Designing a minibinder against a bacterial DUF4240 protein

The target was a bacterial DUF4240 domain-containing protein.

Target sequence: MNTVKSTSEILAFKILNRNVNNVWINWAIEMLMAGFDSENLLYLAGENEQTNQFELQKIADRALNELKLDYSDREIVIENYICYLLDEAILEKRSYESVLKNLKDLCIELDYESSLYDFYSLYYAQDDLKYSTHQWYWENANRENINQIIKDYFYKRKASCT

Starting minibinder: QIEAVIRLARRLYRRRKSKFSGRPSDALKKVARRLAKRLLKLLEEAEDPDDQEKLADALALAAAIINQ

Computed backbone of the complex, before any changes:
């Protein structure tokens, strides 16, 4: 099934047991605009994130089932999410700082997963360099080059996506 | 993006009297309200008269759903 790009984010939210929020609601609208037709997509698109989480989770699960979206392989879902986030920065839909923060948070959420640890290190190198000329997280990173180092790392990591 | 929003408005309008599980008119009206806000923003930004006409027509369809 050819779906919208933000589905990679939604499936990750599902397997990570995150709350149903405006990311899900916006995804539902994107799916409807792309021509997908699901009763529970319509319900979800009409909700807001202040609705009871039990009800939102129920609607979201039903929508995933109606669309027959597969999230059974956790490693693939997480990899697709990483690649989606990298593209959001590279395509300038979100700032590198914002996406790096998301990837650092994901690293922590996955108990400092080694495959994500470079994002954690780059985040704190960048963060420390806002307030000091010194940082301990990334070799040779300084105020003048940290943004380019992050950008280069994103492009390199994206090359492993396919 | 303009075409996708217009197509959704037309599809919701065609479905305005169909049955949904639970409370079908509430969900349809809620989505139509969100769509109307997006259509209004696009209409304010549109410079092409053809786009303006299509967006205004789609907005009228969303309004019809909201007011039924």
């Amino acid at each position: 099934m050819n779906t919208v790009k933000s589905t990679s984010e939604i499936l990750a939210f599902k397997i990570l047991n995150r709350n149903v929020n405006n990311v899900w609601i916006n995804w539902a609208i994107e799916m409807l605009m792309a021509g997908f037709d699901s009763e529970n997509l319509l319900y979800l698109a009409g909700e807001n994130e202040q609705t009871n989480q039990f009800e939102l989770q129920k609607i979201a699960d039903r929508a995933l089932n109606e669309l027959k979206l597969d999230y059974s392989d956790r490693e693939i879902v997480i990899e697709n999410y990483i690649c989606y986030l990298l593209d959001e920065a590279i395509l300038e839909k979100r700032s590198y700082e914002s996406v790096l923060k998301n990837l650092k948070d994901l690293c922590i959420e996955l108990d400092y997963e080694s495959s994500l640890y470079d994002f954690y290190s780059l985040y704190y190198a960048q963060d420390d360099l806002k307030y000091s000329t010194h940082q301990w997280y990334w070799e040779n990173a300084n105020r003048e080059n940290i943004n380019q180092i992050i950008k280069d790392y994103f492009y390199k990591r994206k090359a492993s996506c396919t | 993006q303009i075409e996708a929003v217009i197509r959704l408005a037309r599809r919701l309008y065609r479905r305005r009297k169909s049955k949904f599980s639970g409370r079908p008119s509430d969900a349809l009206k809620k989505v139509a309200r969100r769509l109307a806000k997006r259509l209004l923003k696009l209409l304010e930004e549109a410079e092409d008269p053809d786009d303006q006409e299509k967006l205004a027509d789609a907005l009228a369809l969303a309004a019809a759903i909201i007011n039924q």

All structures and effects on binding described here came from computation, and none was measured.

The first design put lysine in place of both Leu8 and Arg11, and asparagine in place of Gly22. Leu8 had rested against the target's Leu32 and Met33, Arg11 had hydrogen-bonded to the target backbone at Leu32 and Phe36 while lying over Gly35, and Gly22 had no consistent partner. Predicted affinity fell, and no reliable binding mode emerged. A charge on a hydrophobic patch, or the loss of arginine's branched hydrogen-bonding group, could have been responsible.

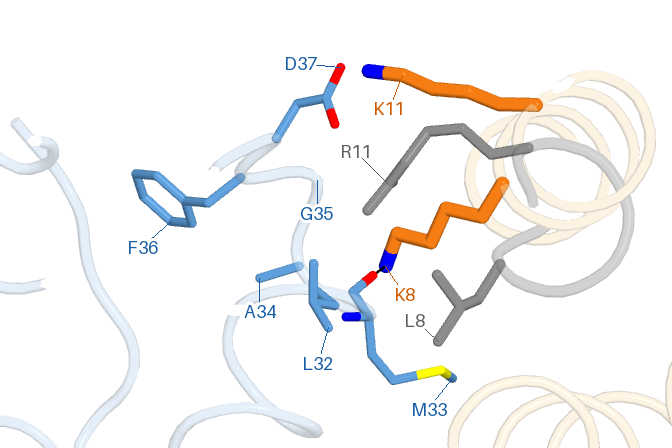
Lysines at binder positions 8 and 11 near the target's Leu32 to Asp37, with old side chains gray, new ones orange and target residues blue. In every panel, a dashed line is a polar contact in that particular model; the text counts only contacts that most of the models share.

Still working from the starting sequence, the next design had only isoleucine in place of Leu8, the partner of the target's Leu32 and Met33. It was a poorer predicted binder and could not be placed with confidence. Isoleucine is just as hydrophobic but branches nearer the backbone, so shape probably mattered here.

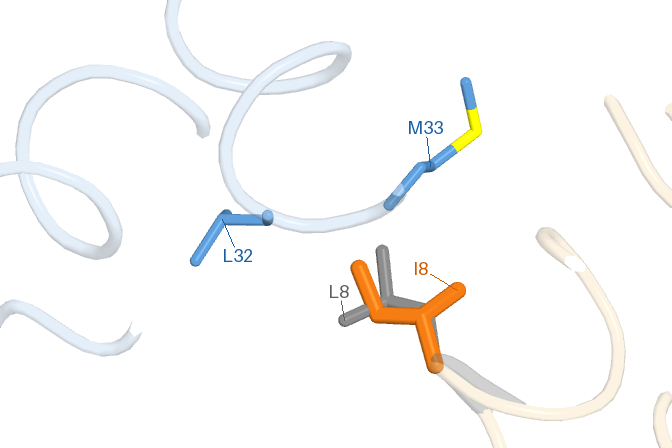
Isoleucine at binder position 8, overlaid on the earlier pose by the target's Leu32 and Met33.

Tyrosine in place of Leu8 came with isoleucine in place of Leu12, a first-helix neighbor that only grazed the target's Leu42. Computed binding went down, again without a dependable pose. The ring may have fitted leucine's site badly, though the effects could not be separated.

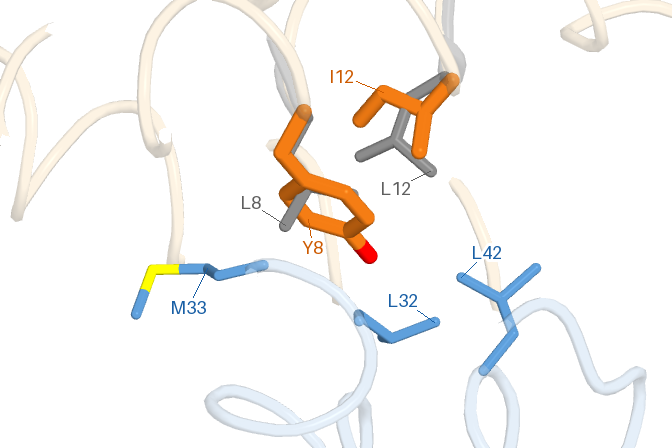
Tyr8 and Ile12 of the binder, overlaid near the target's Leu32, Met33 and Leu42.

On the second helix, asparagine went in place of Lys30, which had lain against the target's Gly46. Predicted affinity rose, and this design became the reference. Asn30 kept the contact and added a hydrogen bond to the Gly46 backbone. Glycine leaves its main chain accessible, which likely suited a short polar side chain.

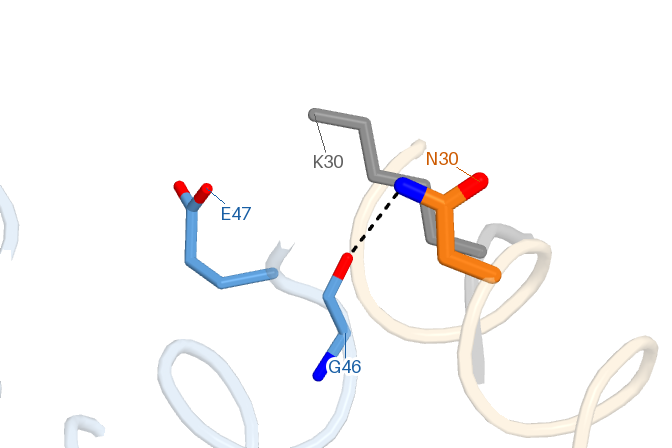
Asparagine at binder position 30 beside the target's Gly46 and Glu47.

Next came isoleucine in place of Ala4, which touched the target's Met33, and tyrosine in place of Arg38, which leaned on the target's Ile29. The pair was predicted to be severely damaging. With no trustworthy pose, crowding by either bulky group was only a guess.

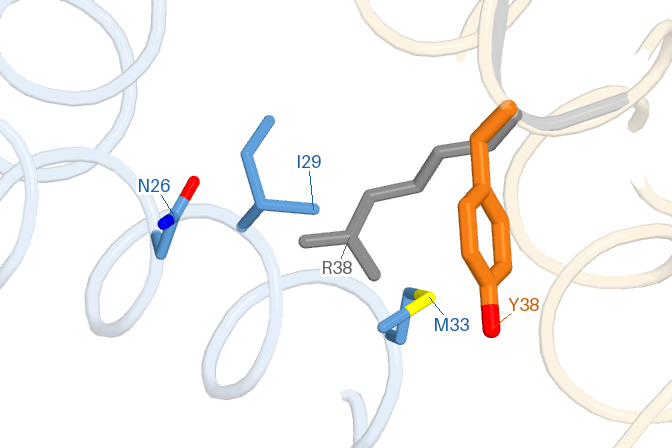
Tyrosine at binder position 38, overlaid near the target's Asn26, Ile29 and Met33.

Another design combined leucine in place of Ala4, glutamine in place of Leu12 and lysine in place of Arg34. The first two sat by the target's Met33 and Leu42, respectively, while Arg34 covered its Ile25 and Ile29 and hydrogen-bonded to its backbone at Ala45 and Glu47. Computed binding dropped steeply. The complex was too uncertain to single out a cause.

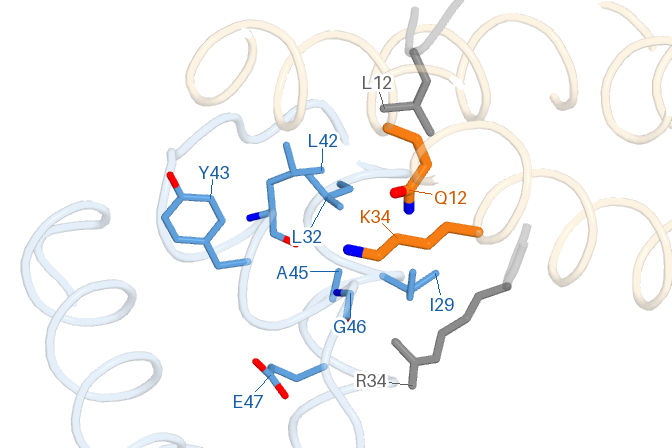
Lys34 and Gln12 of the binder, overlaid near the target's Ile29, Leu42, Ala45 and Glu47.

Tyrosine in place of Arg7 changed a residue that just brushed the target's Met33. This was computed to be unfavorable. Tyr7 found no lasting partner, but so small a change in contacts did not explain the decline.

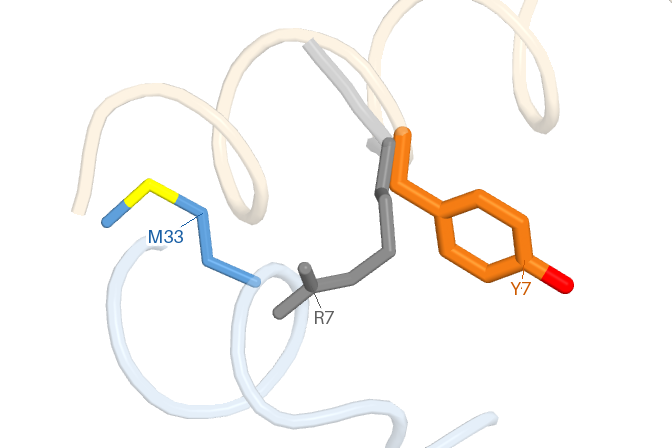
Tyrosine at binder position 7 with the target's Met33.

Lysine in place of Arg34, the residue reaching the target backbone at Ala45 and Glu47, was then tried alone. It gave a better predicted binder and the new reference. Lys34 held those hydrogen bonds while giving up the contacts with Ile25 and Ile29, and the binder's Leu28 settled against the target's Leu42. The slimmer side chain may have let the helix seat better. In hindsight, the replacements at positions 4 and 12 were the likelier trouble in the earlier combination.

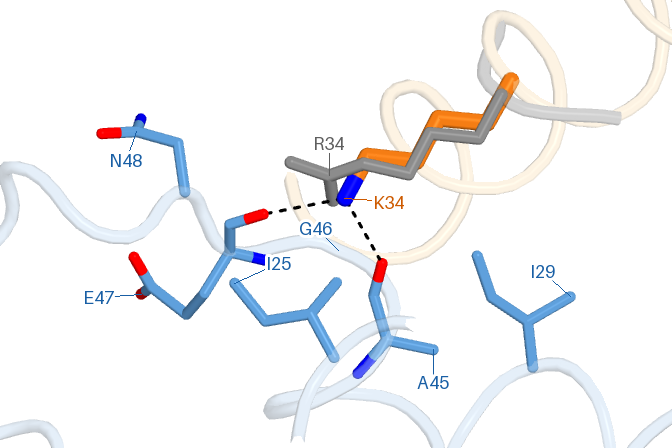
Lysine at binder position 34 among the target's Ile25, Ile29, Ala45 and Glu47.

Histidine in place of Arg11 and glutamate in place of Lys34 altered both residues that bonded to the target backbone around Leu32 and Ala45. Predicted affinity fell sharply, and no convincing pose remained. Histidine lacks arginine's reach, and glutamate cannot donate hydrogen bonds to carbonyls, so either might have loosened an anchor.

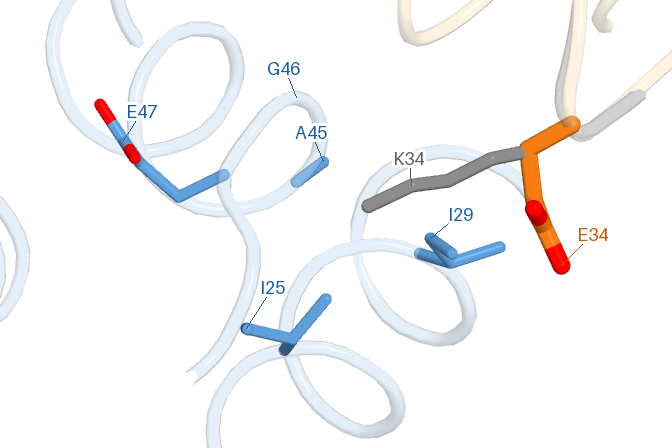
Glutamate at binder position 34, overlaid near the target's Ile29, Ala45 and Glu47.

The following design carried valine in place of Leu8, lysine in place of Arg11 and isoleucine in place of Arg15. The first two had gripped the target around Leu32, and Arg15 had formed a salt bridge with its Asp37. The result was a much poorer predicted binder with an unresolved binding mode. Isoleucine cannot form that bridge, and the other replacements may have weakened the same face of the helix.

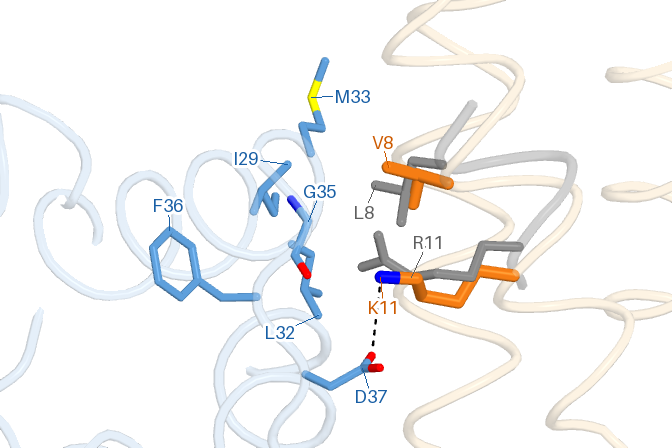
Val8 and Lys11 of the binder near the target's Leu32, Met33, Gly35 and Phe36.

Threonine went in place of both Pro24, early in the second helix, and the binder's own Glu47, in a loop. Neither had made regular contact with the target. The change was predicted to be advantageous and was carried forward. Thr24 hydrogen-bonded to the target's Tyr43, while Thr47 stayed clear of the interface. The binder's Arg23 also came against Tyr43, despite nearing the target's like-charged Arg62, and its Ala27 met Leu42. The new hydroxyl was the plausible source of the gain, though it was not tested alone.

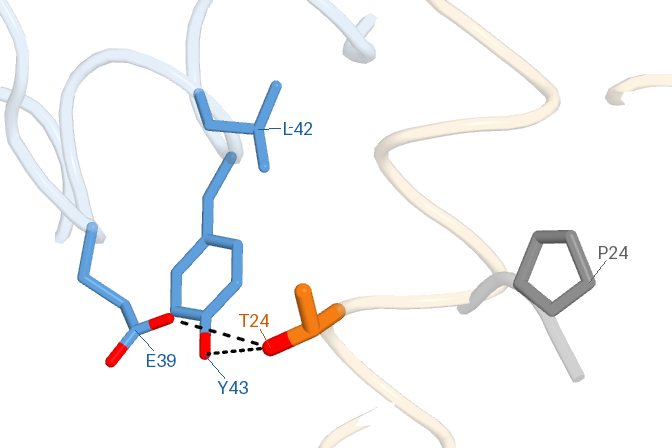
Threonine at binder position 24 by the target's Glu39, Leu42 and Tyr43, with the earlier binder superimposed.

Glycine in place of Ala4 and alanine in place of Val5 trimmed residues touching the target's Met33, while serine in place of Asn30 shortened the partner of its Gly46. Computed binding went up, making this the reference. Ser30 preserved the backbone hydrogen bond, positions 4 and 5 now only skimmed Met33, and the binder's Arg38 gained contact with the target's Ile29. Less bulk may have allowed a closer fit, but no single replacement could be credited.

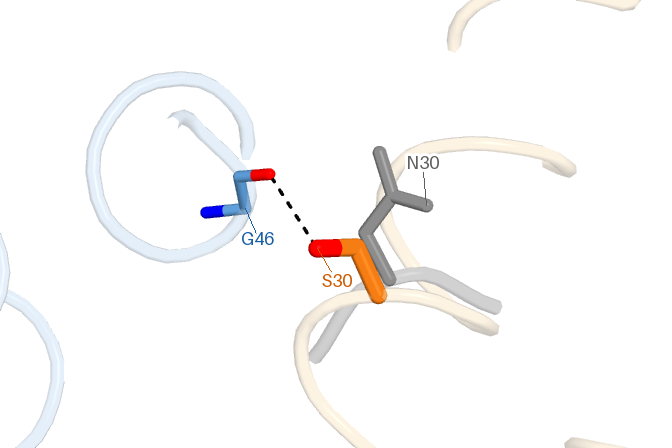
Serine at binder position 30 against the target's Gly46.

Threonine in place of Gly4 and serine in place of Leu12, both marginal contacts, accompanied methionine in place of Lys34, which by now touched the target's Ile29 as well as bonding to its backbone. This was computed to be highly unfavorable. The binder shifted, with Met34 lying on the target's Ile29 and Met33, and Thr4 and Ser12 out of contact. Arg11 traded its usual hydrogen bonds for one to the target's Gly35, and Arg23 left Tyr43. Methionine cannot make lysine's backbone bonds, which may have let the binder slide.

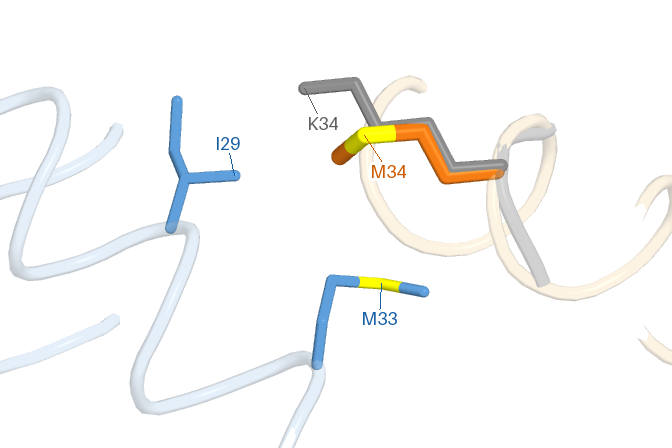
Methionine at binder position 34 by the target's Ile29 and Met33, with the earlier binder superimposed.

Glycine in place of Pro49 changed a third-helix residue with no persistent target contact. It was predicted to be tolerated, without a clear gain, so the reference stood. Gly49 likewise stayed off the interface, probably explaining the indifference, although Arg11 picked up a bond to the target's Gly35 backbone.

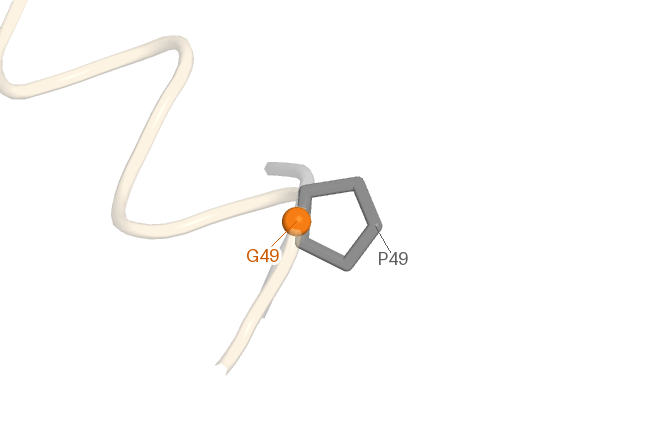
Glycine at binder position 49, with no target residue near enough to show.

Tyrosine in place of Arg11, phenylalanine in place of Leu12 and glutamate in place of Arg38 affected contacts with the target's Leu32-to-Phe36 stretch, Leu42 and Ile29, respectively. Predicted affinity fell a long way. Tyr11 bonded to the target's Asp37 instead of its backbone, and Glu38 lost Ile29. Phe12 reached Leu42, but the binder's Val31 came away from it. The new contacts apparently did not repay those lost.

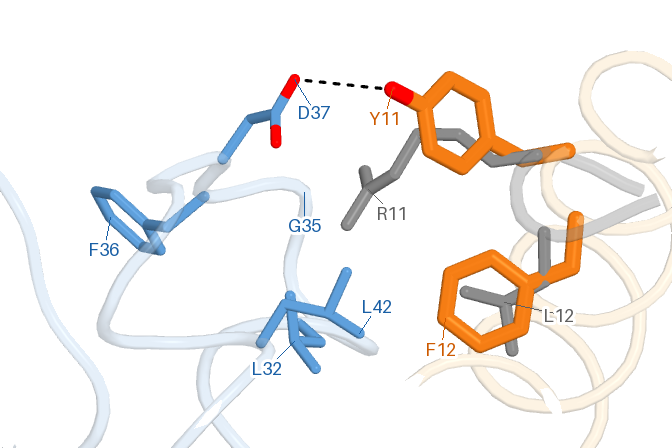
Tyr11 and Phe12 of the binder near the target's Leu32, Phe36, Asp37 and Leu42.

Proline in place of Leu8 and glutamine in place of Arg11 revisited the residues holding the target around Leu32. The pair was predicted to be very damaging. Pro8 retained only Met33, and Gln11 scarcely reached Leu32, making none of arginine's hydrogen bonds. Proline may also have distorted the helix.

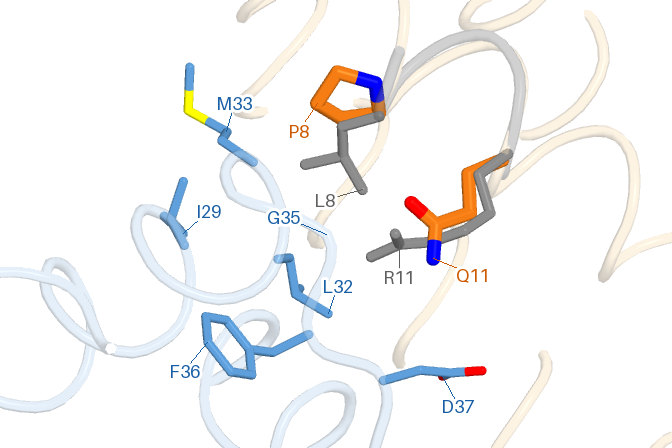
Pro8 and Gln11 of the binder near the target's Leu32, Met33, Gly35 and Phe36.

The best design overall therefore carried Gly4, Ala5, Thr24, Ser30, Lys34 and Thr47. It was a far better predicted binder than the start, with a confidently modelled interface.

Final sequence: QIEGAIRLARRLYRRRKSKFSGRTSDALKSVARKLAKRLLKLLEEATDPDDQEKLADALALAAAIINQ

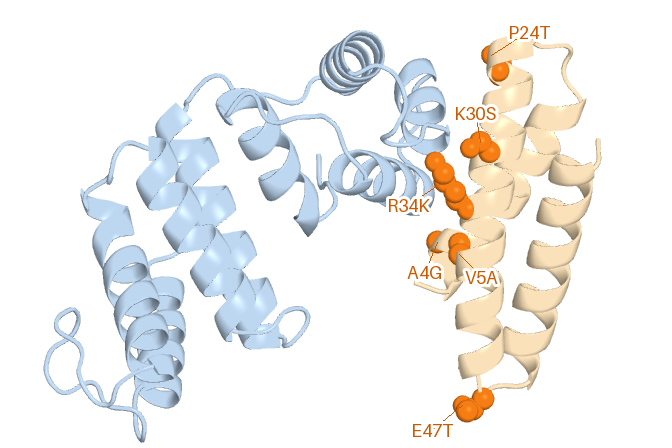
The final complex, with the target pale blue, the binder pale orange and side chains that differ from the start as orange spheres.

For this target, the predictions favored hydrophobic packing flanked by hydrogen bonds to exposed backbone. On the binder's first helix, that meant leucine at position 8 against the target's Leu32 and Met33, arginine at 11 for its Leu32 and Phe36 backbone, and arginine at 15 for its Asp37, though neither arginine was replaced alone. On the second helix, Ala27, Leu28 and Val31 covered the target around Leu42, and Arg38 rested on its Ile29. The models preferred threonine at 24 for the target's Tyr43, a short polar residue at 30 for Gly46, and lysine at 34 for the Ala45 and Glu47 backbone. They argued against replacing Leu8, even with isoleucine, and against tyrosine at 7. Larger residues at 4, replacements at 11, 12 or 38, and glutamate or methionine at 34 also looked best avoided, although that evidence came only from combined changes.